The target is the copper chaperone CopZ from Desulfotruncus: MSEYNHMGVPVVKSVLFEVKGMNTPEDRINVMNAIHKYSGVLFIDVNMHEEKVKVDYDPNNITIGDMCRYIESENYIVDVLSDS

The starting antibody Fv, numbered sequentially along each chain, is: VH: EVKLHQSGAELVNPGASVKISCKAPGYTSTSYFMEWVKQRPGHGLEWIGEIFPGDGSTNYNEKFKDKATFTADTSSNTAYMQLSSLTSDDSAVYYCAKLTRGYWGQGTTVTVSS VL: DIELTQSPSSMYASLGERVTITCKASQDINNNLNWFQQKPGKSPKTLIYHATTLLDGVPSRFSGSGSGQDYSLIISSLEFEDMGIYYCLQLKNLPFTFGGGTKLELK

Modelled complex:
């Protein structure tokens, strides 16, 4: 069971990716779709300008490695900057 | 620019095990997968599998799932591949690589003696 | 598994000639293809990633083209140091797979 924050939302893990190759609005959609098509993703924030993608996820349903593989399959370069 | 350094050549007896190490720069060791590749004359190059050091998850080529085991030590920025129950078919050059970024280790030659 | 078929398996070429090596995938790989060179006794050296992007430090005479299932590596003007074996590698689906290689020899 995931822990909950003070707003009643489950506290799961967060990861920050650097994602290179996002140049157009279609790329934002592609990245969001690549990650969201699998269960376990709770929230995605894409910052195209900084080339960063933050994901809140349930580690019992999806791993950081899974997300990396899914994003890169759409022809982007992915690195993990931090996780919690 | 990214240098992957592998452990030295191994001469081993049939039936033994060997463990090959691959050291990556500190900030890159946990940021993406480490891949393992086998090269043997007549068999080309074969992807053995990969490990994501950050969470320890692995993917194995079905062909090698009973042969290879991946581990990683994030404190030393080192990934490992252990090969078990060695036979002459395991004599090869083994590479670690960050394939999507185009980085290759220098290779580790394993020779299984008779 | 995705199969990669390289052509030709070997070839001779003269210095200064344009060389083209092809790689055909058994299905669409959406430019998830790398090209690398290997010389005897040496580790692989990546030339191109994402089908067309030249890795830093690789001479500009190398280029990549293609999309979908059909990809090419081009050497615009062959140099002596370009002799070796060239491979394609698909990174779209696991297991990752390699082409059979193209041996390039001086004529």
């Amino acid at each position: 069971m995931s822990e909950y924050n003070h707003m009643g939302v489950p506290v799961v893990k967060s990861v920050l990716f650097e994602v290179k190759g996002m140049n157009t609005p279609e790329d934002r959609i592609n990245v969001m779709n690549a990650i969201h098509k699998y269960s376990g993703v709770l929230f995605i924030d894409v910052n195209m300008h900084e080339e960063k993608v933050k994901v809140d996820y349930d580690p019992n349903n999806i791993t950081i490695g899974d997300m990396c593989r899914y994003i890169e399959s759409e022809n982007y370069i992915v690195d993990v900057l931090s996780d919690s | 620019e990214v240098k992957l350094h592998q452990s030295g050549a191994e001469l081993v007896n049939p039936g033994a095990s060997v463990k090959i190490s691959c050291k990556a720069p500190g900030y890159t060791s946990t940021s993406y997968f480490m891949e393992w590749v086998k090269q043997r004359p007549g068999h080309g190059l074969e992807w053995i599998g990969e490990i994501f050091p950050g969470d320890g998850s692995t993917n194995y080529n079905e062909k090698f799932k009973d042969k290879a085991t991946f581990t990683a030590d994030t404190s030393s920025n080192t990934a490992y591949m252990q090969l078990s129950s060695l036979t002459s078919d395991d004599s090869a050059v083994y590479y670690c690589a960050k394939l999507t970024r185009g980085y290759w280790g220098q290779g580790t030659t394993v020779t299984v003696s008779s | 598994d995705i199969e990669l078929t390289q052509s030709p398996s070997s070839m001779y070429a003269s210095l200064g000639e344009r060389v083209t090596i092809t790689c055909k995938a058994s299905q669409d790989i959406n430019n998830n293809l790398n090209w690398f060179q290997q010389k005897p006794g040496k580790s692989p050296k990546t030339l191109i990633y994402h089908a067309t992007t030249l890795l830093d430090g690789v001479p500009s005479r190398f280029s990549g083209s293609g999309s979908g299932q059909d990809y090419s590596l081009i050497i615009s003007s062959l140099e002596f140091e370009d002799m070796g074996i060239y491979y394609c590698l698909q990174l779209k689906n696991l297991p990752f797979t390699f082409g059979g290689g193209t041996k390039l020899e001086l004529k």

Every structure and binding effect here is a computational prediction, with no experimental measurement behind it.

## Round 1: Heavy-chain CDR-H1 and CDR-H3

Here's what heavy-chain S31T/Y32G/F33Y/R101I does to this binder: it lowers predicted affinity, so the starting design remains the running best.

Look at what the original residues do. In CDR-H1, Ser31 makes a backbone hydrogen bond with target Val80, Tyr32 lies against Cys68 and Glu72 and hydrogen-bonds to Arg69 and Glu72, and Phe33 rests on Gly65 and Arg69. In CDR-H3, Arg101 touches target Ile77 and forms a salt bridge with Asp79. The variant has no reliable pose. Losing a ring and a charge could both hurt, but we can't blame any single replacement.

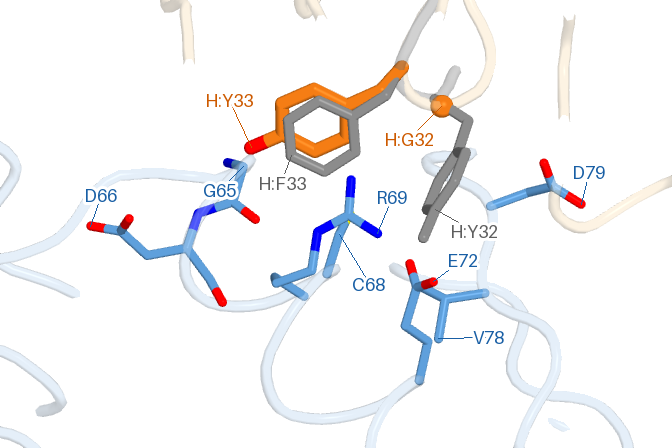
Heavy-chain Y32G/F33Y laid onto the earlier pose near target Gly65, Cys68, Arg69 and Glu72, with old side chains gray, new ones orange and target residues blue. Here and below, any dashes link polar atoms that lie close in one sampled model; the text goes by what most predictions agree on, which may be fewer bonds.

## Round 2: Light-chain position 92

The modeling suggests that light-chain K92R, versus the running best, loosens binding to the target. We keep the lysine.

Lys92, in CDR-L3, hydrogen-bonds to the backbone of target Ser73. Arginine keeps the positive charge, yet the variant can't be placed with confidence. Perhaps its broad, flat tip fits less well than lysine's compact amine.

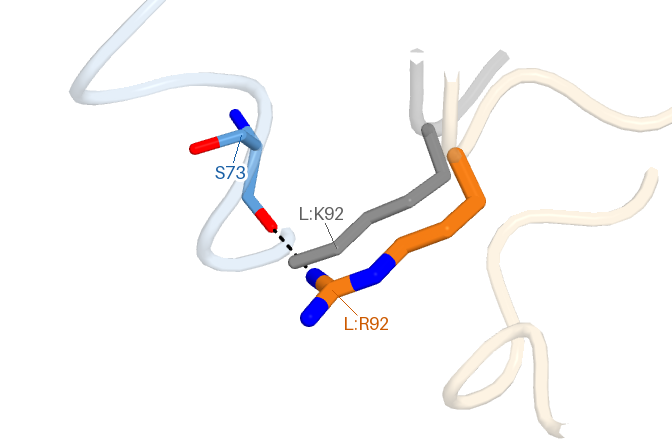
Light-chain K92R beside target Ser73.

## Round 3: Heavy-chain position 101

Next comes heavy-chain R101T, and predicted binding worsens. Arg101 stays.

Threonine is short and neutral, so it can't reproduce the salt bridge to target Asp79 and is unlikely to reach Ile77. There is no dependable pose to inspect, but a reasonable inference is that this acidic spot on the target's strand favors a positive partner.

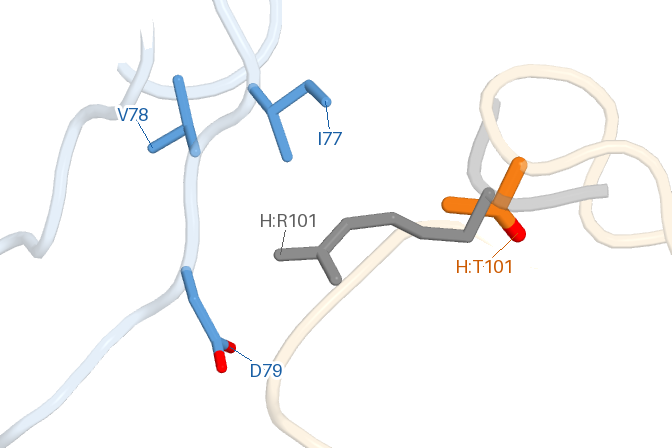
Heavy-chain R101T with target Ile77, Val78 and Asp79.

## Round 4: Heavy-chain position 54

Here's what heavy-chain G54L does: it raises predicted affinity by a large margin, giving us a new running best.

Gly54, in CDR-H2, has no side chain and makes no consistent contact. Leucine settles against target Ile64 and Val80, and covering that greasy patch between helix and strand is the likely source of the gain.

The surroundings adjust too. Heavy-chain Asp55 gains a hydrogen bond to the backbone of target Gly65, and light-chain Lys92 gains a salt bridge with Glu74. Meanwhile, heavy-chain Ser31 loses its backbone bond to Val80, Tyr32 its bond to Arg69, and Phe52 its contact with Val80.

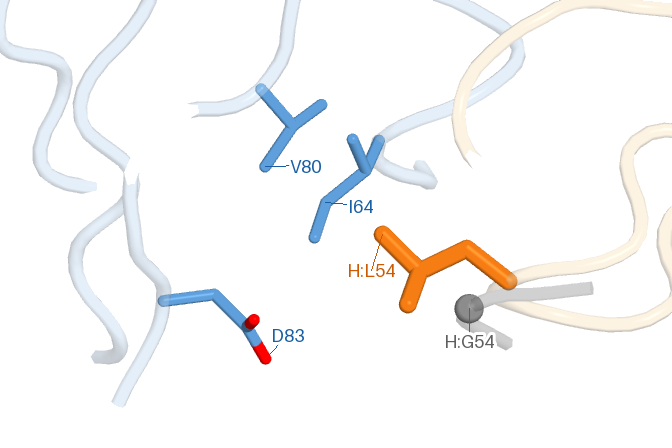
Heavy-chain G54L with target Ile64, Val80 and Asp83.

## Round 5: Heavy-chain position 55

The modeling suggests that heavy-chain D55L, versus the running best, loosens binding sharply. We keep the aspartate.

Asp55 hydrogen-bonds to target Thr63 and to the backbone of Ile64 and Gly65, right where a helix begins. Backbone NH groups are exposed at the start of a helix, and a carboxylate suits them well. Leucine can't accept those bonds, which probably explains the drop, although no trustworthy pose emerges. Neighboring binder positions can need opposite chemistry.

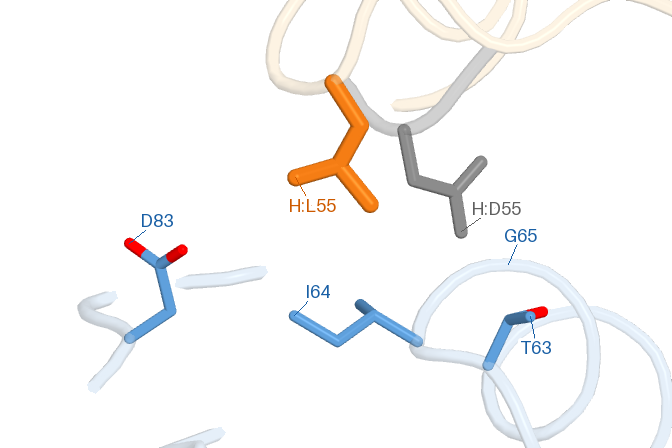
Heavy-chain D55L with target Thr63, Ile64 and Gly65.

## Round 6: Light-chain position 94

With light-chain L94F, predicted binding holds about level, and the running best stands.

Leu94, in CDR-L3, only grazes target Arg69. Phenylalanine makes fuller contact, as a ring often can with arginine, and heavy-chain Tyr32 picks up target Val78. So an added contact doesn't necessarily bring a predicted benefit.

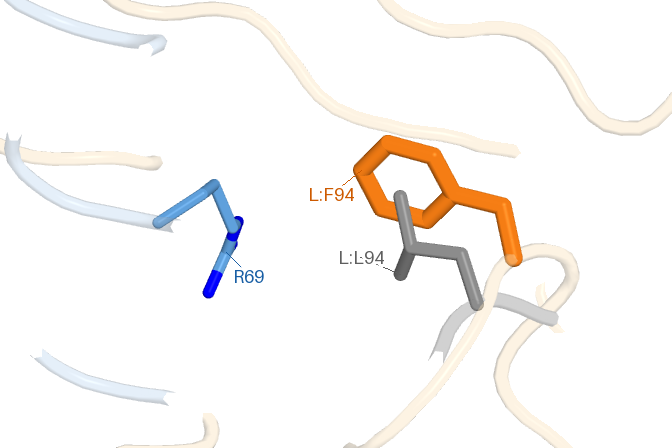
Light-chain L94F beside target Arg69.

## Round 7: Replacements on both chains

Here's what heavy-chain F33N/F52L with light-chain Y49R/L94I does: it greatly lowers predicted affinity. None of these is carried forward.

In the running best, heavy-chain Phe33 covers target Gly65, Cys68 and Arg69, and Phe52, in CDR-H2, covers Ile64, Gly65 and Cys68. On the light chain, framework Tyr49 only brushes Ile77, and Leu94 only brushes Arg69. The variant finds no convincing pose. Stripping both rings from the helix is the natural suspect, but this round can't separate the replacements.

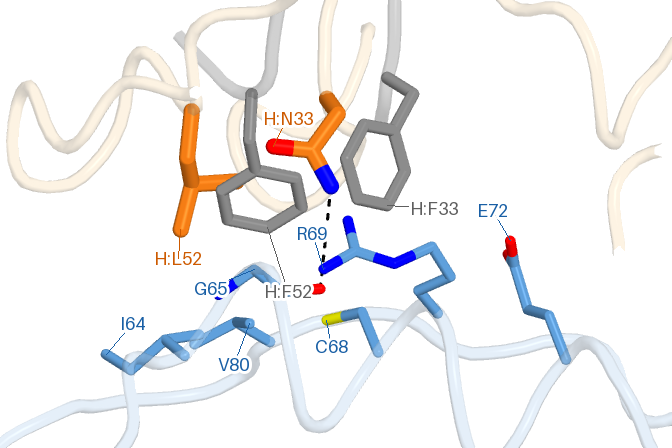
Heavy-chain F33N/F52L with target Ile64, Gly65, Cys68 and Arg69.

## Round 8: Light-chain position 96

The modeled complex suggests that light-chain F96M leaves binding essentially unchanged, so we stay with the running best.

Phe96, in CDR-L3, leans on target Arg69, whereas methionine hardly reaches it. Put that beside round 6: neither more nor less light-chain packing on this arginine seems to matter much. Its salt bridges with heavy-chain Glu35 and Glu50 may be more important.

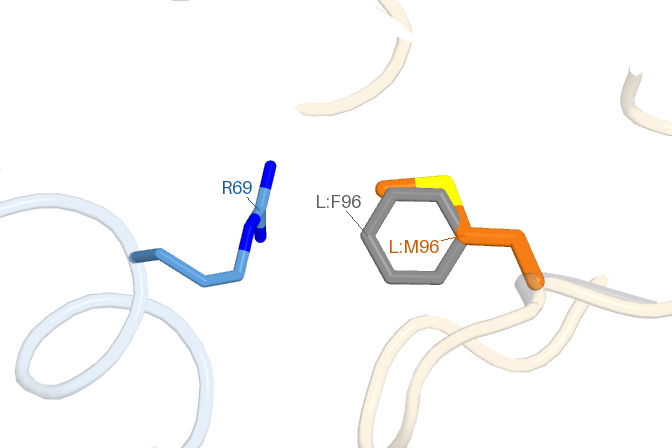
Light-chain F96M beside target Arg69.

## Round 9: Light-chain position 91

Now take light-chain L91Y: predicted binding holds roughly steady, and the replacement isn't kept.

Leu91, also in CDR-L3, skims target Ser73, and tyrosine skims Asn75 instead. On the heavy chain, Tyr32 gains contact with target Val78 and Thr100 gains a hydrogen bond to Glu72, while Asp55 loses its bond to the Gly65 backbone. Those shifts may cancel, and position 91 itself seems to contribute little.

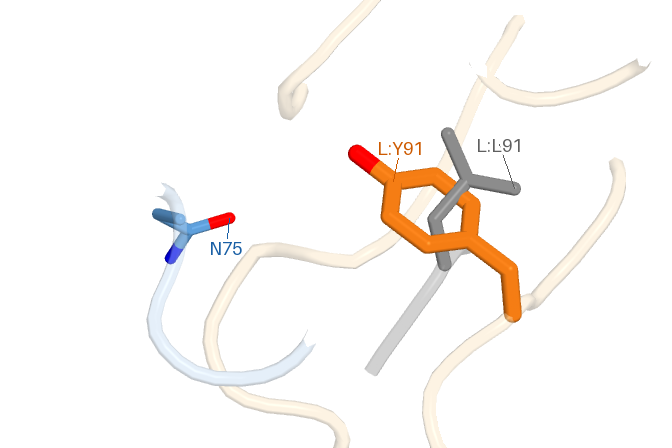
Light-chain L91Y beside target Asn75.

## Round 10: Heavy-chain position 54

Here's what heavy-chain L54M does: it keeps predicted affinity about the same. Leucine remains in the running best.

Methionine covers target Ile64 and Val80 just as leucine does. Light-chain Tyr49 gains contact with Ile77, and heavy-chain Asp55 loses its bond to the Gly65 backbone. The patch appears to want a sizable hydrophobic side chain, whether branched or not.

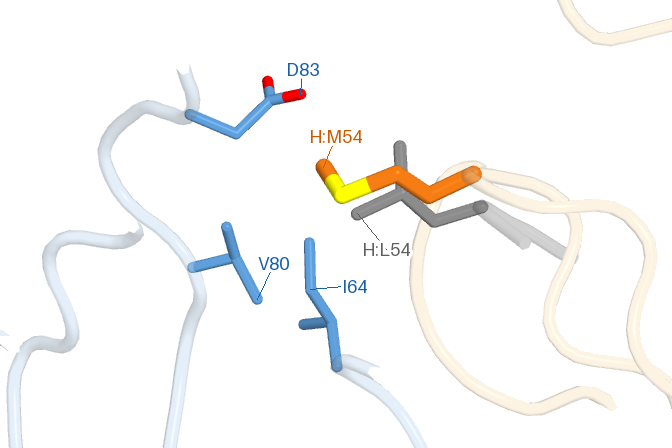
Heavy-chain L54M with target Ile64, Val80 and Asp83.

## Round 11: Light-chain position 32

The modeled complex suggests that light-chain N32H, versus the running best, loosens binding a great deal. Asn32 stays.

This CDR-L1 asparagine hydrogen-bonds to the backbone of target Ser73. Histidine keeps that bond, presses against Ser73 and Asn75, and adds a hydrogen bond to Asn75. Locally, that looks attractive. But light-chain His50 loses Ile77, and Lys92 loses both its bond to the Ser73 backbone and its salt bridge with Glu74. The bulkier ring may take hold at its neighbors' expense.

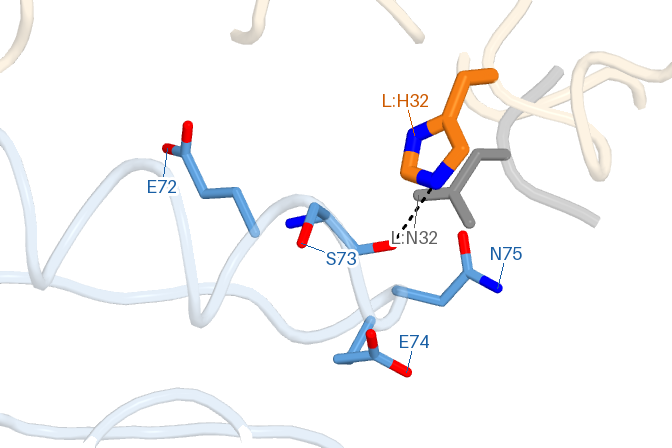
Light-chain N32H with target Glu72, Ser73, Glu74 and Asn75.

## Round 12: Heavy-chain position 101

For heavy-chain R101D, predicted binding worsens, and we keep the running best.

At this stage, Arg101 pairs with target Asp79 and hydrogen-bonds to the Val78 backbone. Aspartate makes no lasting contact. Heavy-chain Ser57 gains contact with target Thr63, but heavy-chain Thr100 loses Glu72 and light-chain His50 loses Ile77. As with threonine, the likely cost is leaving Asp79 without its positive partner, and here like charges may also repel.

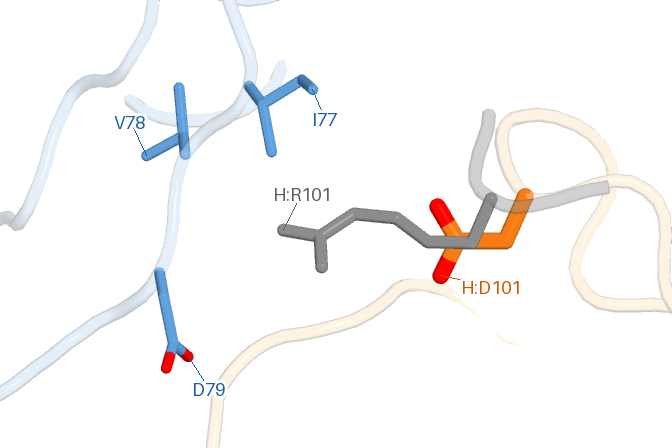
Heavy-chain R101D with target Ile77, Val78 and Asp79.

## Round 13: Heavy-chain position 33

Here's what heavy-chain F33N does by itself: it lowers predicted affinity steeply. Phe33 stays.

The ring spans target Gly65, Cys68 and Arg69, and with asparagine the pose becomes uncertain. Glycine leaves an open stretch of helix surface, which a flat ring presumably covers better than a small polar amide. This replacement alone could account for round 7, so the effects of its companions there remain unknown.

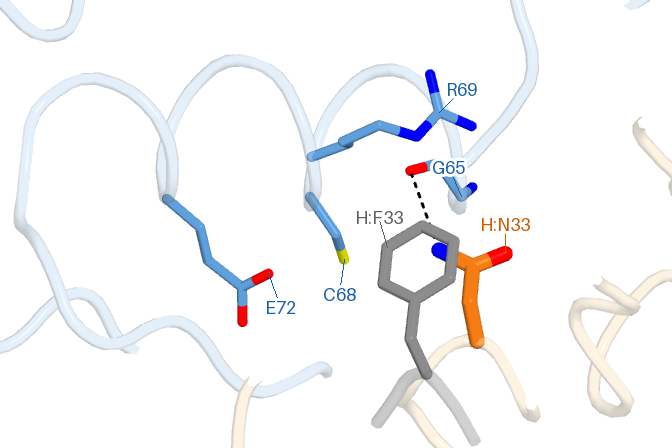
Heavy-chain F33N with target Gly65, Cys68, Arg69 and Glu72.

## Round 14: Light-chain position 50

The modeled complex suggests that light-chain H50R makes little difference to binding, and the running best is unchanged.

His50, in CDR-L2, sits against target Asn75 and Ile77. Arginine retains only Ile77, while light-chain Lys92 gains packing against Ser73. The new charge finds no salt bridge, which may be why it adds nothing.

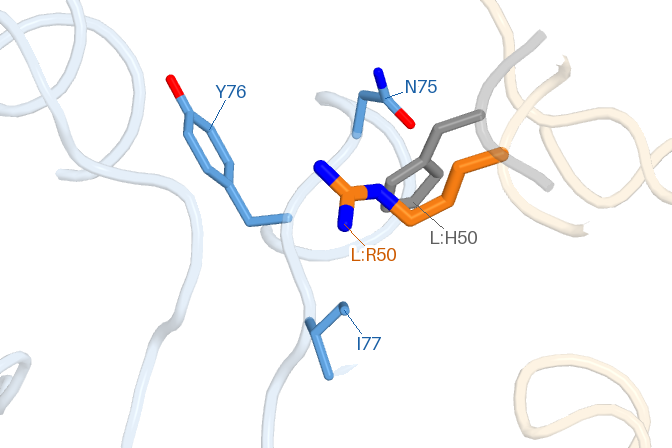
Light-chain H50R with target Asn75, Tyr76 and Ile77.

## Round 15: Heavy-chain position 57

With heavy-chain S57T, predicted binding improves, and this becomes the running best.

Ser57, in CDR-H2, makes only glancing contact with target Thr63 and Gly65. Threonine hydrogen-bonds to Thr63 and fits against Gly65. Its extra methyl group probably fills a little space and helps orient the hydroxyl at the start of the helix.

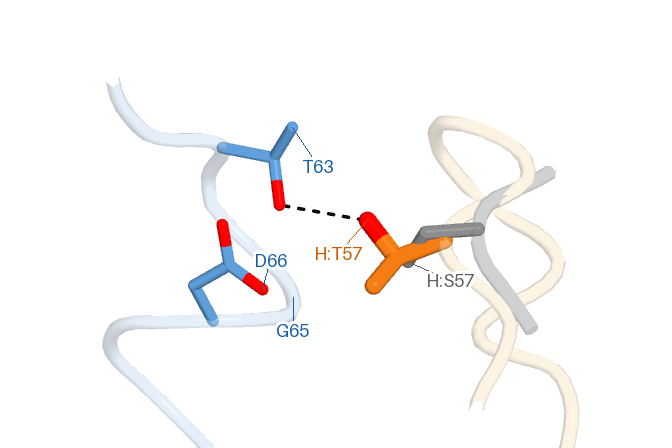
Heavy-chain S57T with target Thr63, Gly65 and Asp66.

## Round 16: Replacements on both chains

Here's what heavy-chain S31G/T100R/R101M with light-chain L91G does: it raises predicted affinity, and the whole set is carried forward.

Beforehand, heavy-chain Thr100 rests on target Glu72, while Arg101 forms salt bridges with Glu72 and Asp79 and bonds to the Val78 backbone. Afterward, Met101 has no stable contact, and Arg100 takes over the salt bridge to Asp79. That fits rounds 3 and 12 if what matters is a positive partner for Asp79 somewhere in this loop.

Heavy-chain Gly31 keeps only a trace of serine's contact with Val80, and light-chain Gly91 gives up leucine's faint touch on Ser73. Light-chain Asn31 also loses a backbone hydrogen bond to target Asn75, and His50 loses Ile77. These contacts don't explain the gain, and no single replacement can take the credit.

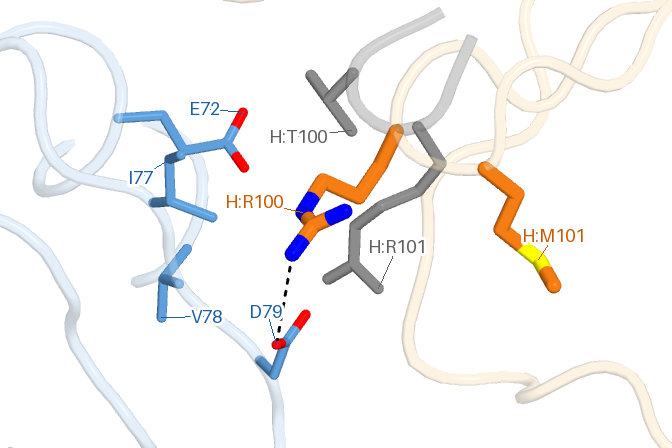
Heavy-chain T100R/R101M, with the old binder laid onto the new pose, near target Glu72, Ile77, Val78 and Asp79.

## What this target wants

The best design overall carries heavy-chain S31G/G54L/S57T/T100R/R101M and light-chain L91G. Its modeled interface is confident, and it is predicted to bind far better than the starting design.

Its sequence is: VH: EVKLHQSGAELVNPGASVKISCKAPGYTSTGYFMEWVKQRPGHGLEWIGEIFPLDGTTNYNEKFKDKATFTADTSSNTAYMQLSSLTSDDSAVYYCAKLRMGYWGQGTTVTVSS VL: DIELTQSPSSMYASLGERVTITCKASQDINNNLNWFQQKPGKSPKTLIYHATTLLDGVPSRFSGSGSGQDYSLIISSLEFEDMGIYYCLQGKNLPFTFGGGTKLELK

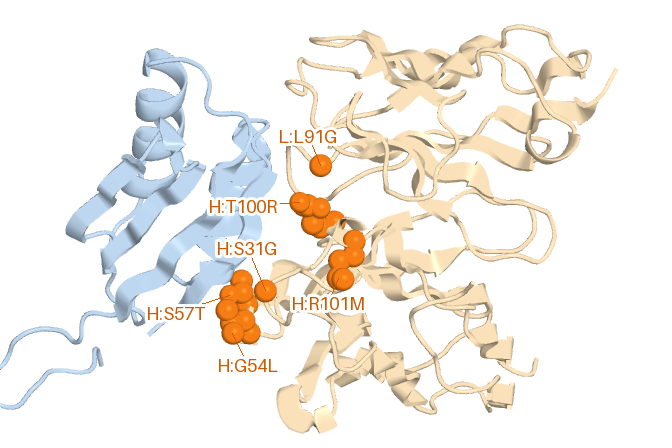
The final complex, with the target pale blue, the binder pale orange and side chains that differ from the start as orange spheres.

The predictions favor a close fit around the start of the target's helix. On the heavy chain, that means a hydrophobic leucine or methionine at 54 for Ile64, aspartate at 55 for the exposed backbone, threonine at 57 for Thr63 and Gly65, and phenylalanine at 33 over Gly65 and Arg69. Heavy-chain Phe52 also lies on this helix, and Glu35 and Glu50 pair with Arg69, though none of these is tested alone.

Farther along, the predictions favor an arginine in CDR-H3 for target Asp79, finally supplied from position 100 and joined by a hydrogen bond from heavy-chain Tyr32. On the light chain, they favor Asn32 and Lys92 for the Ser73 backbone, with the lysine also reaching Glu74. Light-chain positions 50, 91, 94 and 96 look more forgiving.

They argue against a small polar residue at heavy-chain 33, a greasy one at heavy-chain 55, bulkier substitutes at light-chain 32 or 92, and leaving target Asp79 without a positive partner.